Designing a minibinder against a Helicobacter pylori NAD(P)-binding domain-containing protein

How does a small protein grip a surface that mixes oily side chains, scattered charges and the exposed edge of a strand? Covering nonpolar groups is generally favorable, but every polar group stripped of water needs a new partner. That is the problem posed by our target, an NAD(P)-binding domain-containing protein from Helicobacter pylori.

Target sequence: MEILQFIGYGNMAQAILEGAHEILSKRFILEVTGRNPEKIAPFLQEKNIQAQIVPYKDAIDIHQKFVFLLFKPYNLKDFNYQGQAKSVLSALAGVGFEALSNAINSLHYLKCMPNIASKFAL

Starting binder: MYRIRFEFDEEDEDFDLEDVDITIEDEDGNVVQGALDSFSPDARPLIELGAIFQFVVKKRFGIDLDFELLPVDQ

The predicted pose of the binder on its target:
Amino acid sequence: MEILQFIGYGNMAQAILEGAHEILSKRFILEVTGRNPEKIAPFLQEKNIQAQIVPYKDAIDIHQKFVFLLFKPYNLKDFNYQGQAKSVLSALAGVGFEALSNAINSLHYLKCMPNIASKFAL
Amino acid sequence: MYRIRFEFDEEDEDFDLEDVDITIEDEDGNVVQGALDSFSPDARPLIELGAIFQFVVKKRFGIDLDFELLPVDQ
Repeated sequence: MEILQFIGYGNMAQAILEGAHEILSKRFILEVTGRNPEKIAPFLQEKNIQAQIVPYKDAIDIHQKFVFLLFKPYNLKDFNYQGQAKSVLSALAGVGFEALSNAINSLHYLKCMPNIASKFAL
Repeated sequence: MYRIRFEFDEEDEDFDLEDVDITIEDEDGNVVQGALDSFSPDARPLIELGAIFQFVVKKRFGIDLDFELLPVDQ
């Protein structure tokens, strides 16, 4: 079974996990990582979400994983990884493909951003 | 680069990929017919993950997202 790795554990990561963990767990092993990923443990328990909390020491292992980048854009400078992801979905505001491809190695990249007509939604 | 939009019935309670309308445009704005079949097999899971991502964000926040896929040259 493929690994879907959430890099980030804030409001967006929690929203996706709460809304889609049942769908995603049918196809992926769910992994949450970041600097202090244990902070998501109470949320996972409360919502009965089957996701592995995976800390790292020097670099996040992204090799052969499907990756969601859900941390704040200003943390991109301190992002350290090893390996090559199968894919990256980035929700990082203001980070174009050139900056993204320089910051994380992957076979495929998908970016998302709010539609211009939705600019007042959070 | 491809632009991708995912549309679904907002009244649907459960995500079903078969019910998602996927529109893919190339850099010139041309709609790419049969678009999922035209991507490499390892890119298709990422597109499906994008659809799931949009579904949750729309349901939770009411936000429509625009997606851009960077194709692999080759």

The 74-residue binder lays its first helix across the target and pairs its third strand with the target's edge strand. All structures and binding effects here are computed estimates that experiments would have to confirm. Each mutant is made from, and compared with, the baseline, meaning the best design so far. Swaps always refer to binder residues.

In the binder's helix, Leu46 sits against target Ser87, Leu89 and His108 through Leu110, Gly50 grazes target Leu89 and Leu110, and Arg60 forms a salt bridge with target Glu18. What do Leu46Ile, Gly50Ala and Arg60Lys do?

Prediction: The modelled interaction gets weaker, so the baseline stays. Ile46 gains target Val88 but loses His108 and Tyr109, Ala50 adds nothing, and Lys60 keeps the bridge. Altered helix packing may be responsible, though no swap is isolated.

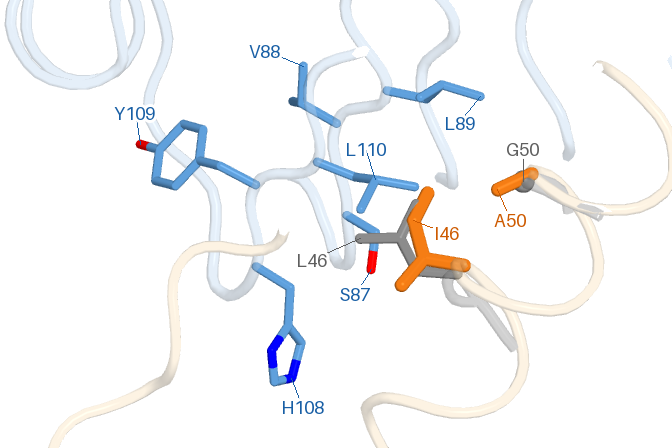
Leu46Ile and Gly50Ala near target Leu89, His108 and Leu110, with old side chains gray, new ones orange and target residues blue. Only one of the repeated predictions is pictured each time, with dashes for its possible hydrogen bonds; only those that persist from model to model count as bonds in the text.

Binder Phe53 lies in a nonpolar cluster including target Met12, Ile16, Phe68 and Leu89. Val56 meets target Ile16, Gly19 and Ala20, and loop residue Leu65 meets target Cys112. How will Phe53Tyr, Val56Ile and Leu65Gln fare?

Prediction: This mutant is expected to be a stronger binder and becomes the baseline. Tyr53 loses target Met12 and Leu70, while Ile56 and Gln65 keep their predecessors' neighbors, so the contacts offer little explanation. Isoleucine may fill its space better, and glutamine may suit a partly exposed loop.

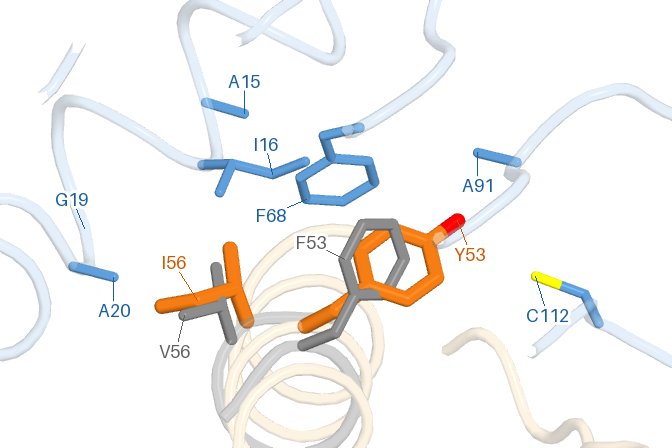
Phe53Tyr and Val56Ile beside target Ile16, Gly19, Ala20 and Phe68.

Next come Val57Ala, Phe67Tyr and Pro71Leu. Helix residue Val57 touches target Met12. On the binder's third strand, Phe67 covers target Leu110 and Cys112, and Pro71 has no lasting partner. Which way does this go?

Prediction: The combination is predicted to strengthen binding and is carried forward. Leu71 reaches target His108, Tyr67 keeps both ring contacts, and Ala57 only brushes target Met12. Replacing proline may also help the strand by freeing its backbone.

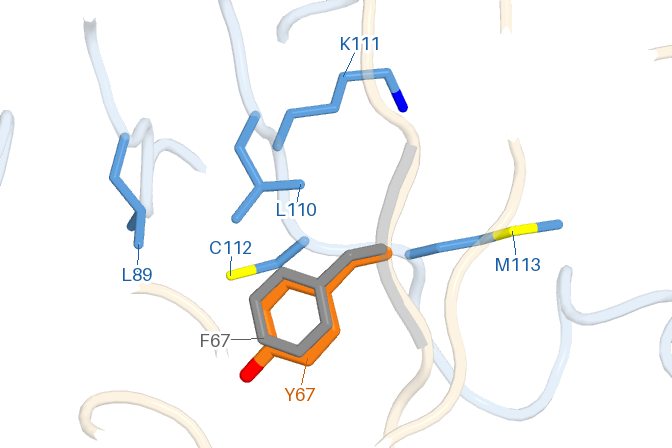
Phe67Tyr next to target Leu110, Lys111 and Cys112.

What about Leu46Ile with Arg60Glu? Leu46 still spans the target strands, and Arg60 touches target Ala15 while pairing with Glu18.

Prediction: The modelled interaction is about unchanged, and the baseline stands. Ile46 again loses target His108 and Tyr109, and Glu60 loses the salt bridge. Both losses seem tolerable here, which casts doubt on blaming Ile46 alone for the first mutant.

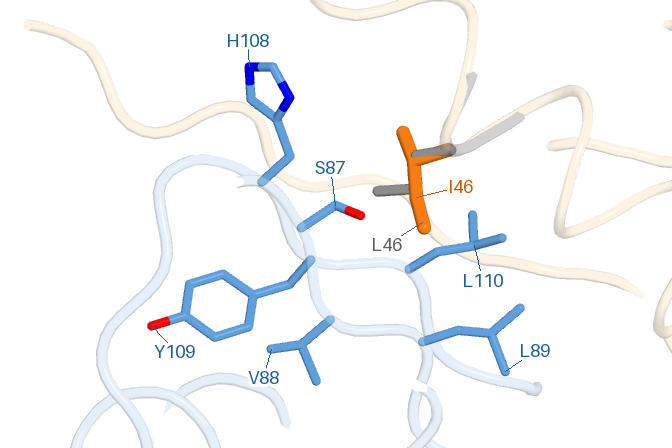
Leu46Ile among target Ser87, Leu89, His108 and Tyr109.

Arg5, on the binder's first strand, now touches target Phe120. Helix residue Phe61 rests on target Asn11, Met12 and Ala15, and Leu71 on target His108. What follows from Arg5His, Phe61Tyr and Leu71Arg?

Prediction: A weaker binder is expected. His5 loses its partner and Tyr61 retains only target Met12, although Arg71 still reaches target His108. Reduced coverage of the target helices is a plausible cause.

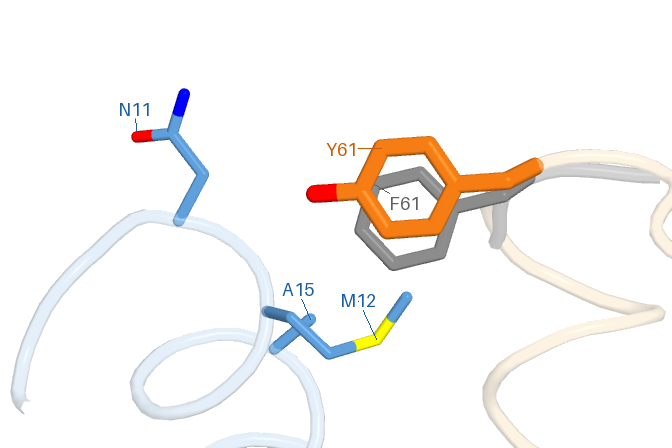
Phe61Tyr beside target Asn11, Met12 and Ala15.

Binder Ala57 sits just within reach of target Met12, while strand residue Leu70 lies against target Phe97 and Tyr109. How does the interface take Ala57Asp and Leu70Val?

Prediction: The pair is predicted to weaken binding. Val70 keeps the backbone hydrogen bond to target Tyr109 but no longer packs against it, and Asp57 finds no polar partner. Either the shorter side chain or an unpaired charge near methionine could be costly.

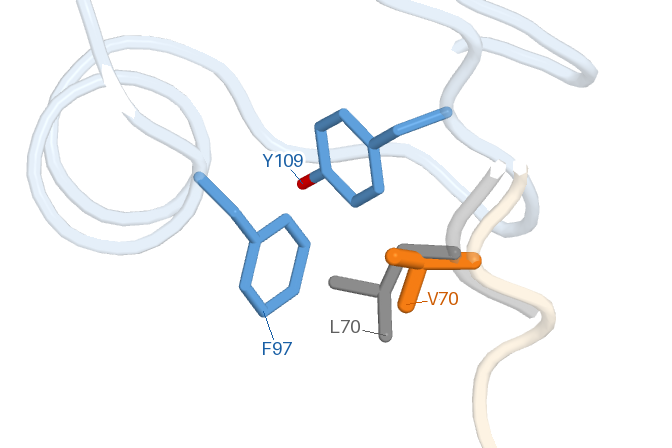
Leu70Val with target Phe97 and Tyr109.

Consider Arg5Tyr, Tyr53Phe and Val72Glu. Arg5 contacts target Phe120, Tyr53 contacts target Met12, Ile16, Leu89 and Ala91, and loop residue Val72 contacts target Leu107 and Tyr109. What would you expect?

Prediction: The modelled interaction gets much weaker. Tyr5 has no stable contact, yet Phe53 gains neighbors and Glu72 keeps those of valine. The contacts explain little, though placing a carboxylate against nonpolar groups or removing the hydroxyl at 53 may matter.

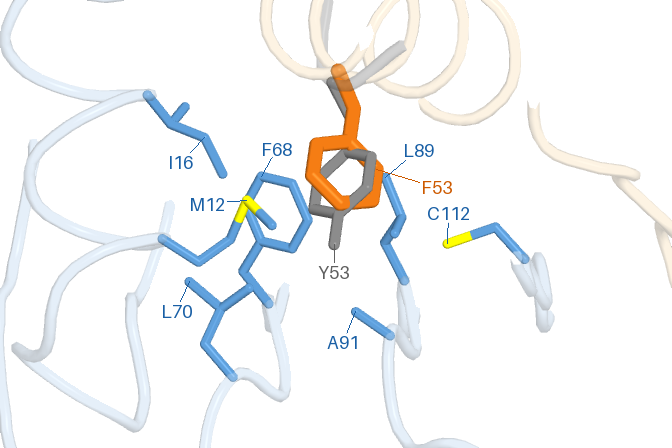
Tyr53Phe among target Met12, Ile16, Phe68 and Leu89.

Along the binder's pairing strand, Tyr67 covers target Leu110 and Cys112, and Leu71 meets target His108. What happens with Tyr67Asp and Leu71Ile?

Prediction: This is expected to be a far weaker binder. Asp67 leaves the interface, Ile71 now hydrogen-bonds to the backbone of target Tyr109, and binder Glu68 loses its backbone bond to target Lys111. The strand appears to slip, perhaps for lack of its aromatic anchor.

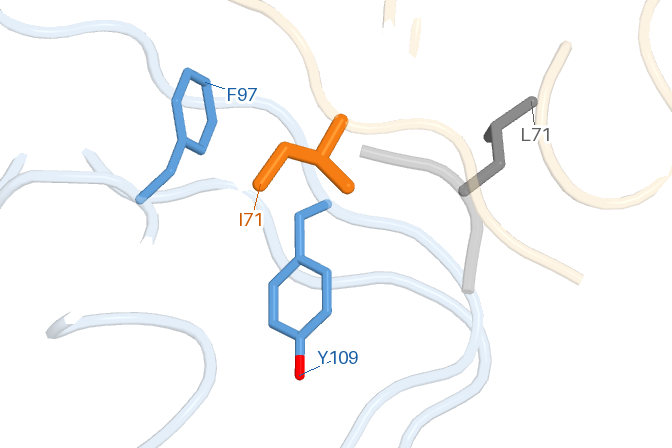
Leu71Ile near target Phe97 and Tyr109, with the old binder laid onto the new pose.

Early in the binder's helix, Pro45 touches target Phe66, while on the strand Tyr67 still lies over target Leu110 and Cys112. Where do Pro45Leu and Tyr67Phe lead?

Prediction: The modelled interaction gets stronger, and this mutant becomes the baseline. Leu45 extends to target Glu2, Arg27 and Phe28 as well as Phe66, and Phe67 adds target Lys111. Leucine's longer reach plausibly helps, but the two swaps cannot be separated.

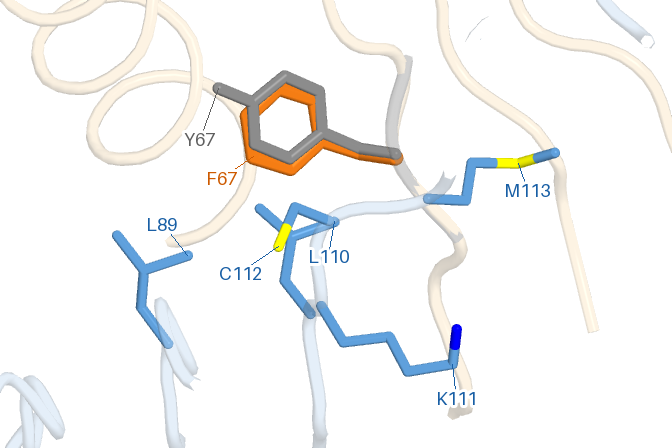
Tyr67Phe against target Leu110, Lys111 and Cys112.

What if Tyr53Phe, Ile56Val and Gln65Leu restore the starting residues at those positions? Tyr53 currently touches target Met12, Ile16, Phe68, Leu89 and Ala91, Ile56 touches target Ala15, Ile16 and Gly19, and Gln65 touches target Cys112.

Prediction: The reversal is predicted to weaken binding. Phe53 trades target Leu89 for Cys112, and Val56 loses target Ala15. This agrees with the earlier gain from the opposite swaps and suggests that they fit more snugly as a set.

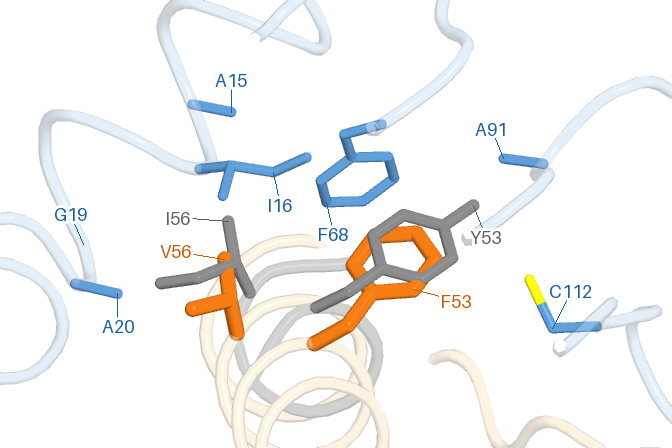
Tyr53Phe and Ile56Val near target Ala15, Ile16, Gly19 and Cys112.

Now take Ile56Met, Arg60Tyr and Glu68Gln. Ile56 lies on the target helix around Ile16, while Arg60 and strand residue Glu68 form salt bridges with target Glu18 and Lys111, respectively. What is the net effect?

Prediction: Binding is predicted to stay about level, so the baseline is kept. Met56 remains on that helix, Tyr60 makes no lasting contact, and Gln68 hydrogen-bonds to target Lys111. The bridges may contribute little, as is common when water competes for charges.

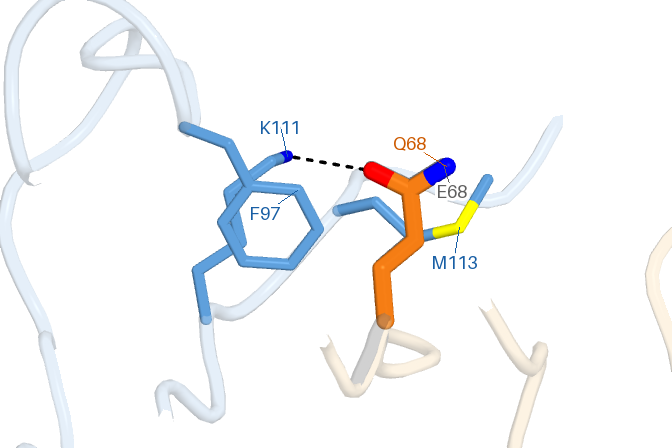
Glu68Gln beside target Phe97, Lys111 and Met113.

Binder Tyr53 occupies the nonpolar cluster, Glu68 pairs with target Lys111 through backbone and side chain, and Leu71 touches target His108. How do Tyr53Phe, Glu68Trp and Leu71His compare with the baseline?

Prediction: The mutant is expected to be a weaker binder. Trp68 loses both polar links and moves toward target Leu89 and Leu110, while His71 bonds to the backbone of target Tyr109. Shifted strand pairing is a likely contributor, though Phe53 may share the cost.

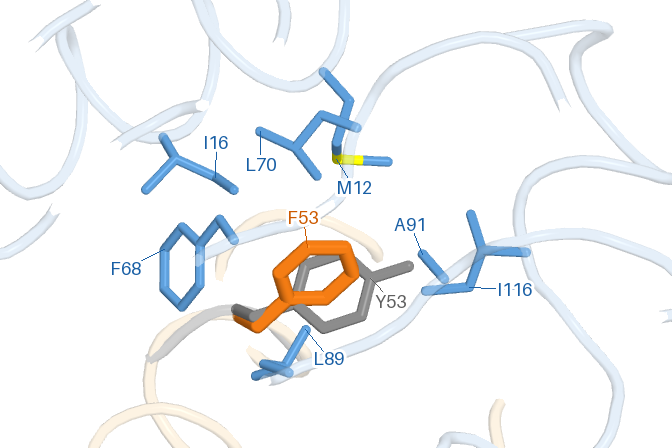
Tyr53Phe surrounded by target Met12, Ile16, Leu70 and Leu89.

Binder Tyr53 and Ile56 share target Ile16, and Phe67 spans target Leu110 through Cys112. What comes of Tyr53Phe, Ile56Val and Phe67Val?

Prediction: These swaps are predicted to weaken binding greatly. Phe53 moves off target Met12 and Ala91, Val56 loses target Ala15 and Ile16, and Val67 loses target Lys111. Trimming helix and strand together probably leaves the interface underfilled.

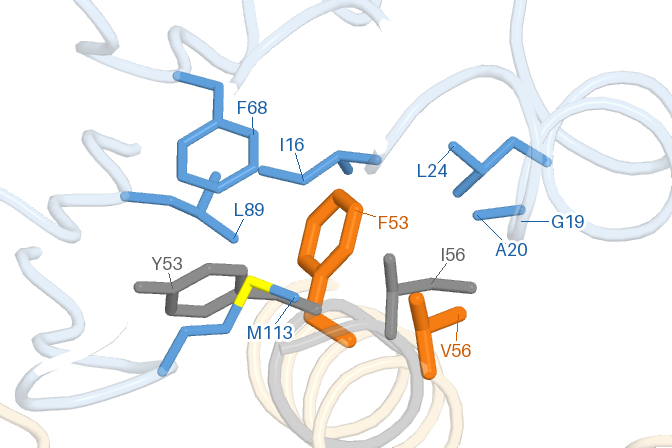
Tyr53Phe and Ile56Val with target Ile16, Gly19, Leu24 and Phe68.

Suppose we change only the strand, with Asp66Asn, Phe67Val and Leu71Ile. Asp66 contacts target Met113 and Asn115, Phe67 covers target Leu110 through Cys112, and Leu71 meets target His108. What then?

Prediction: The modelled interaction gets far weaker. Asn66 keeps only its backbone bond to target Met113, Val67 loses target Lys111, and Ile71 stays on target His108. Valine at 67 again accompanies a large loss, suggesting that the ring's bulk matters.

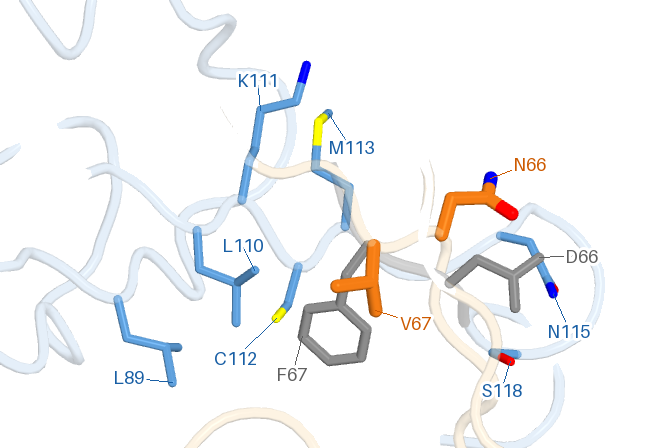
Asp66Asn and Phe67Val along target Leu110, Cys112, Met113 and Asn115.

In this baseline, binder Arg5 has no steady partner, Leu46 nestles between target Leu89 and Leu110, and loop residue Ile63 skims target Met12. What do you make of Arg5Thr, Leu46His and Ile63Val?

Prediction: A much weaker binder is expected. His46 hydrogen-bonds to the backbone of target Val88 but loses Leu89, while Thr5 and Val63 make no lasting contact. One hydrogen bond probably cannot repay the burial of a polar ring.

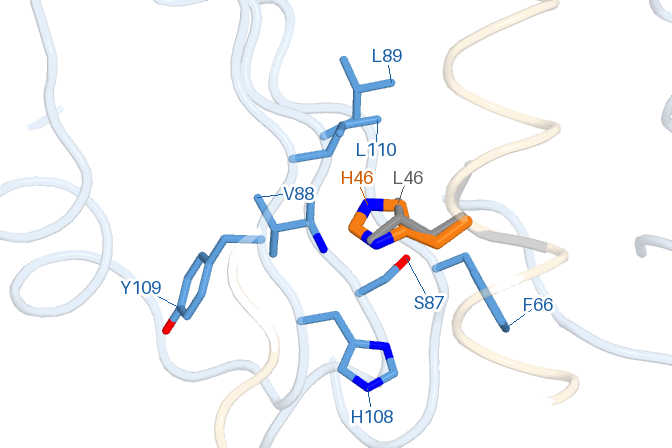
Leu46His among target Ser87, Val88, Leu89 and Leu110.

How about Leu46Asp with Leu71Lys? Both binder leucines touch target His108, and Leu46 also contacts target Ser87, Leu89, Tyr109 and Leu110.

Prediction: The pair is predicted to weaken binding sharply. Asp46 hydrogen-bonds to target Ser87 and His108 but gives up the nonpolar packing, while Lys71 stays beside target His108. As with histidine, polar bonds at 46 seem a poor exchange for hydrophobic contact.

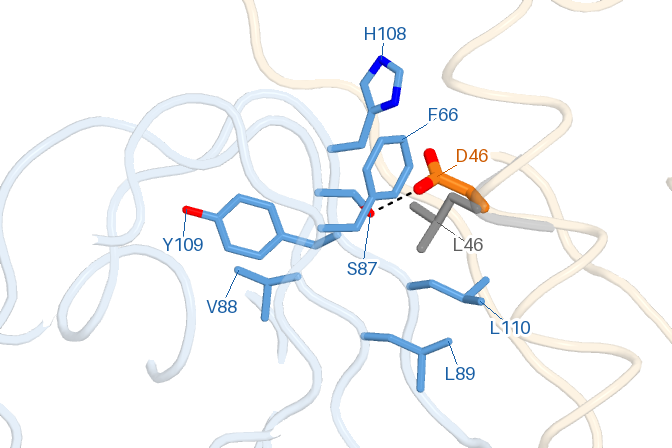
Leu46Asp near target Ser87, Leu89 and His108.

Binder loop residue Phe15 touches target Ile23, helix residue Leu49 touches target Leu4 and Leu89, and Phe67 covers target Leu110 through Cys112. What do Phe15Gln, Leu49Arg and Phe67Tyr bring?

Prediction: The modelled interaction gets much weaker. Gln15 loses its contact and Tyr67 loses target Lys111. Arg49 hydrogen-bonds to target Ser87 but lies among target Phe28, Phe66 and Phe68. Since an earlier baseline tolerates Tyr67, suspicion falls on burying arginine's charge and losing binder Phe15.

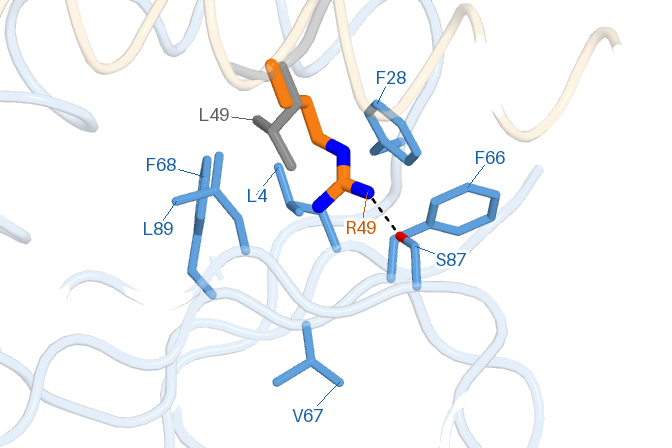
Leu49Arg among target Leu4, Phe28, Phe66, Phe68 and Ser87.

The best design overall is the baseline reached with Pro45Leu and Tyr67Phe, which is expected to be a far stronger binder than the start and has a confidently predicted interface. It carries Pro45Leu, Phe53Tyr, Val56Ile, Val57Ala, Leu65Gln and Pro71Leu, with position 67 back at phenylalanine.

Final binder: MYRIRFEFDEEDEDFDLEDVDITIEDEDGNVVQGALDSFSPDARLLIELGAIYQFIAKKRFGIDQDFELLLVDQ

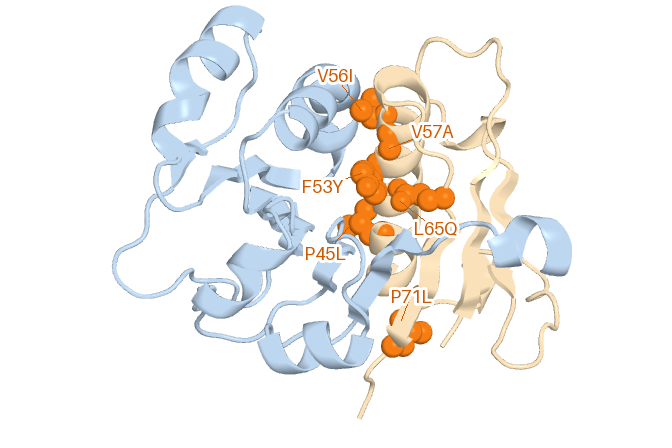
The whole final complex, with the target pale blue, the binder pale orange and side chains that differ from the start as orange spheres.

So what does this target want? The predictions favor a binder helix with a well-filled, largely nonpolar face: leucines at 45, 46 and 49, tyrosine at 53, isoleucine at 56 and phenylalanine at 61. Beside it, they favor a strand whose backbone at 66, 68 and 70 pairs with target Met113, Lys111 and Tyr109, with an aromatic ring at 67 and nonpolar side chains from 70 through 72. The salt bridges from binder positions 60 and 68 appear replaceable.

The predictions disfavor polar or charged side chains at 46 and 49, small ones at 67, and anything that shifts the strand pairing. Acidic residues at 57 and 72 are also suspect. Because every mutant combines swaps, each preference is an inference, best supported where the pattern recurs, as at binder positions 46, 53 and 67.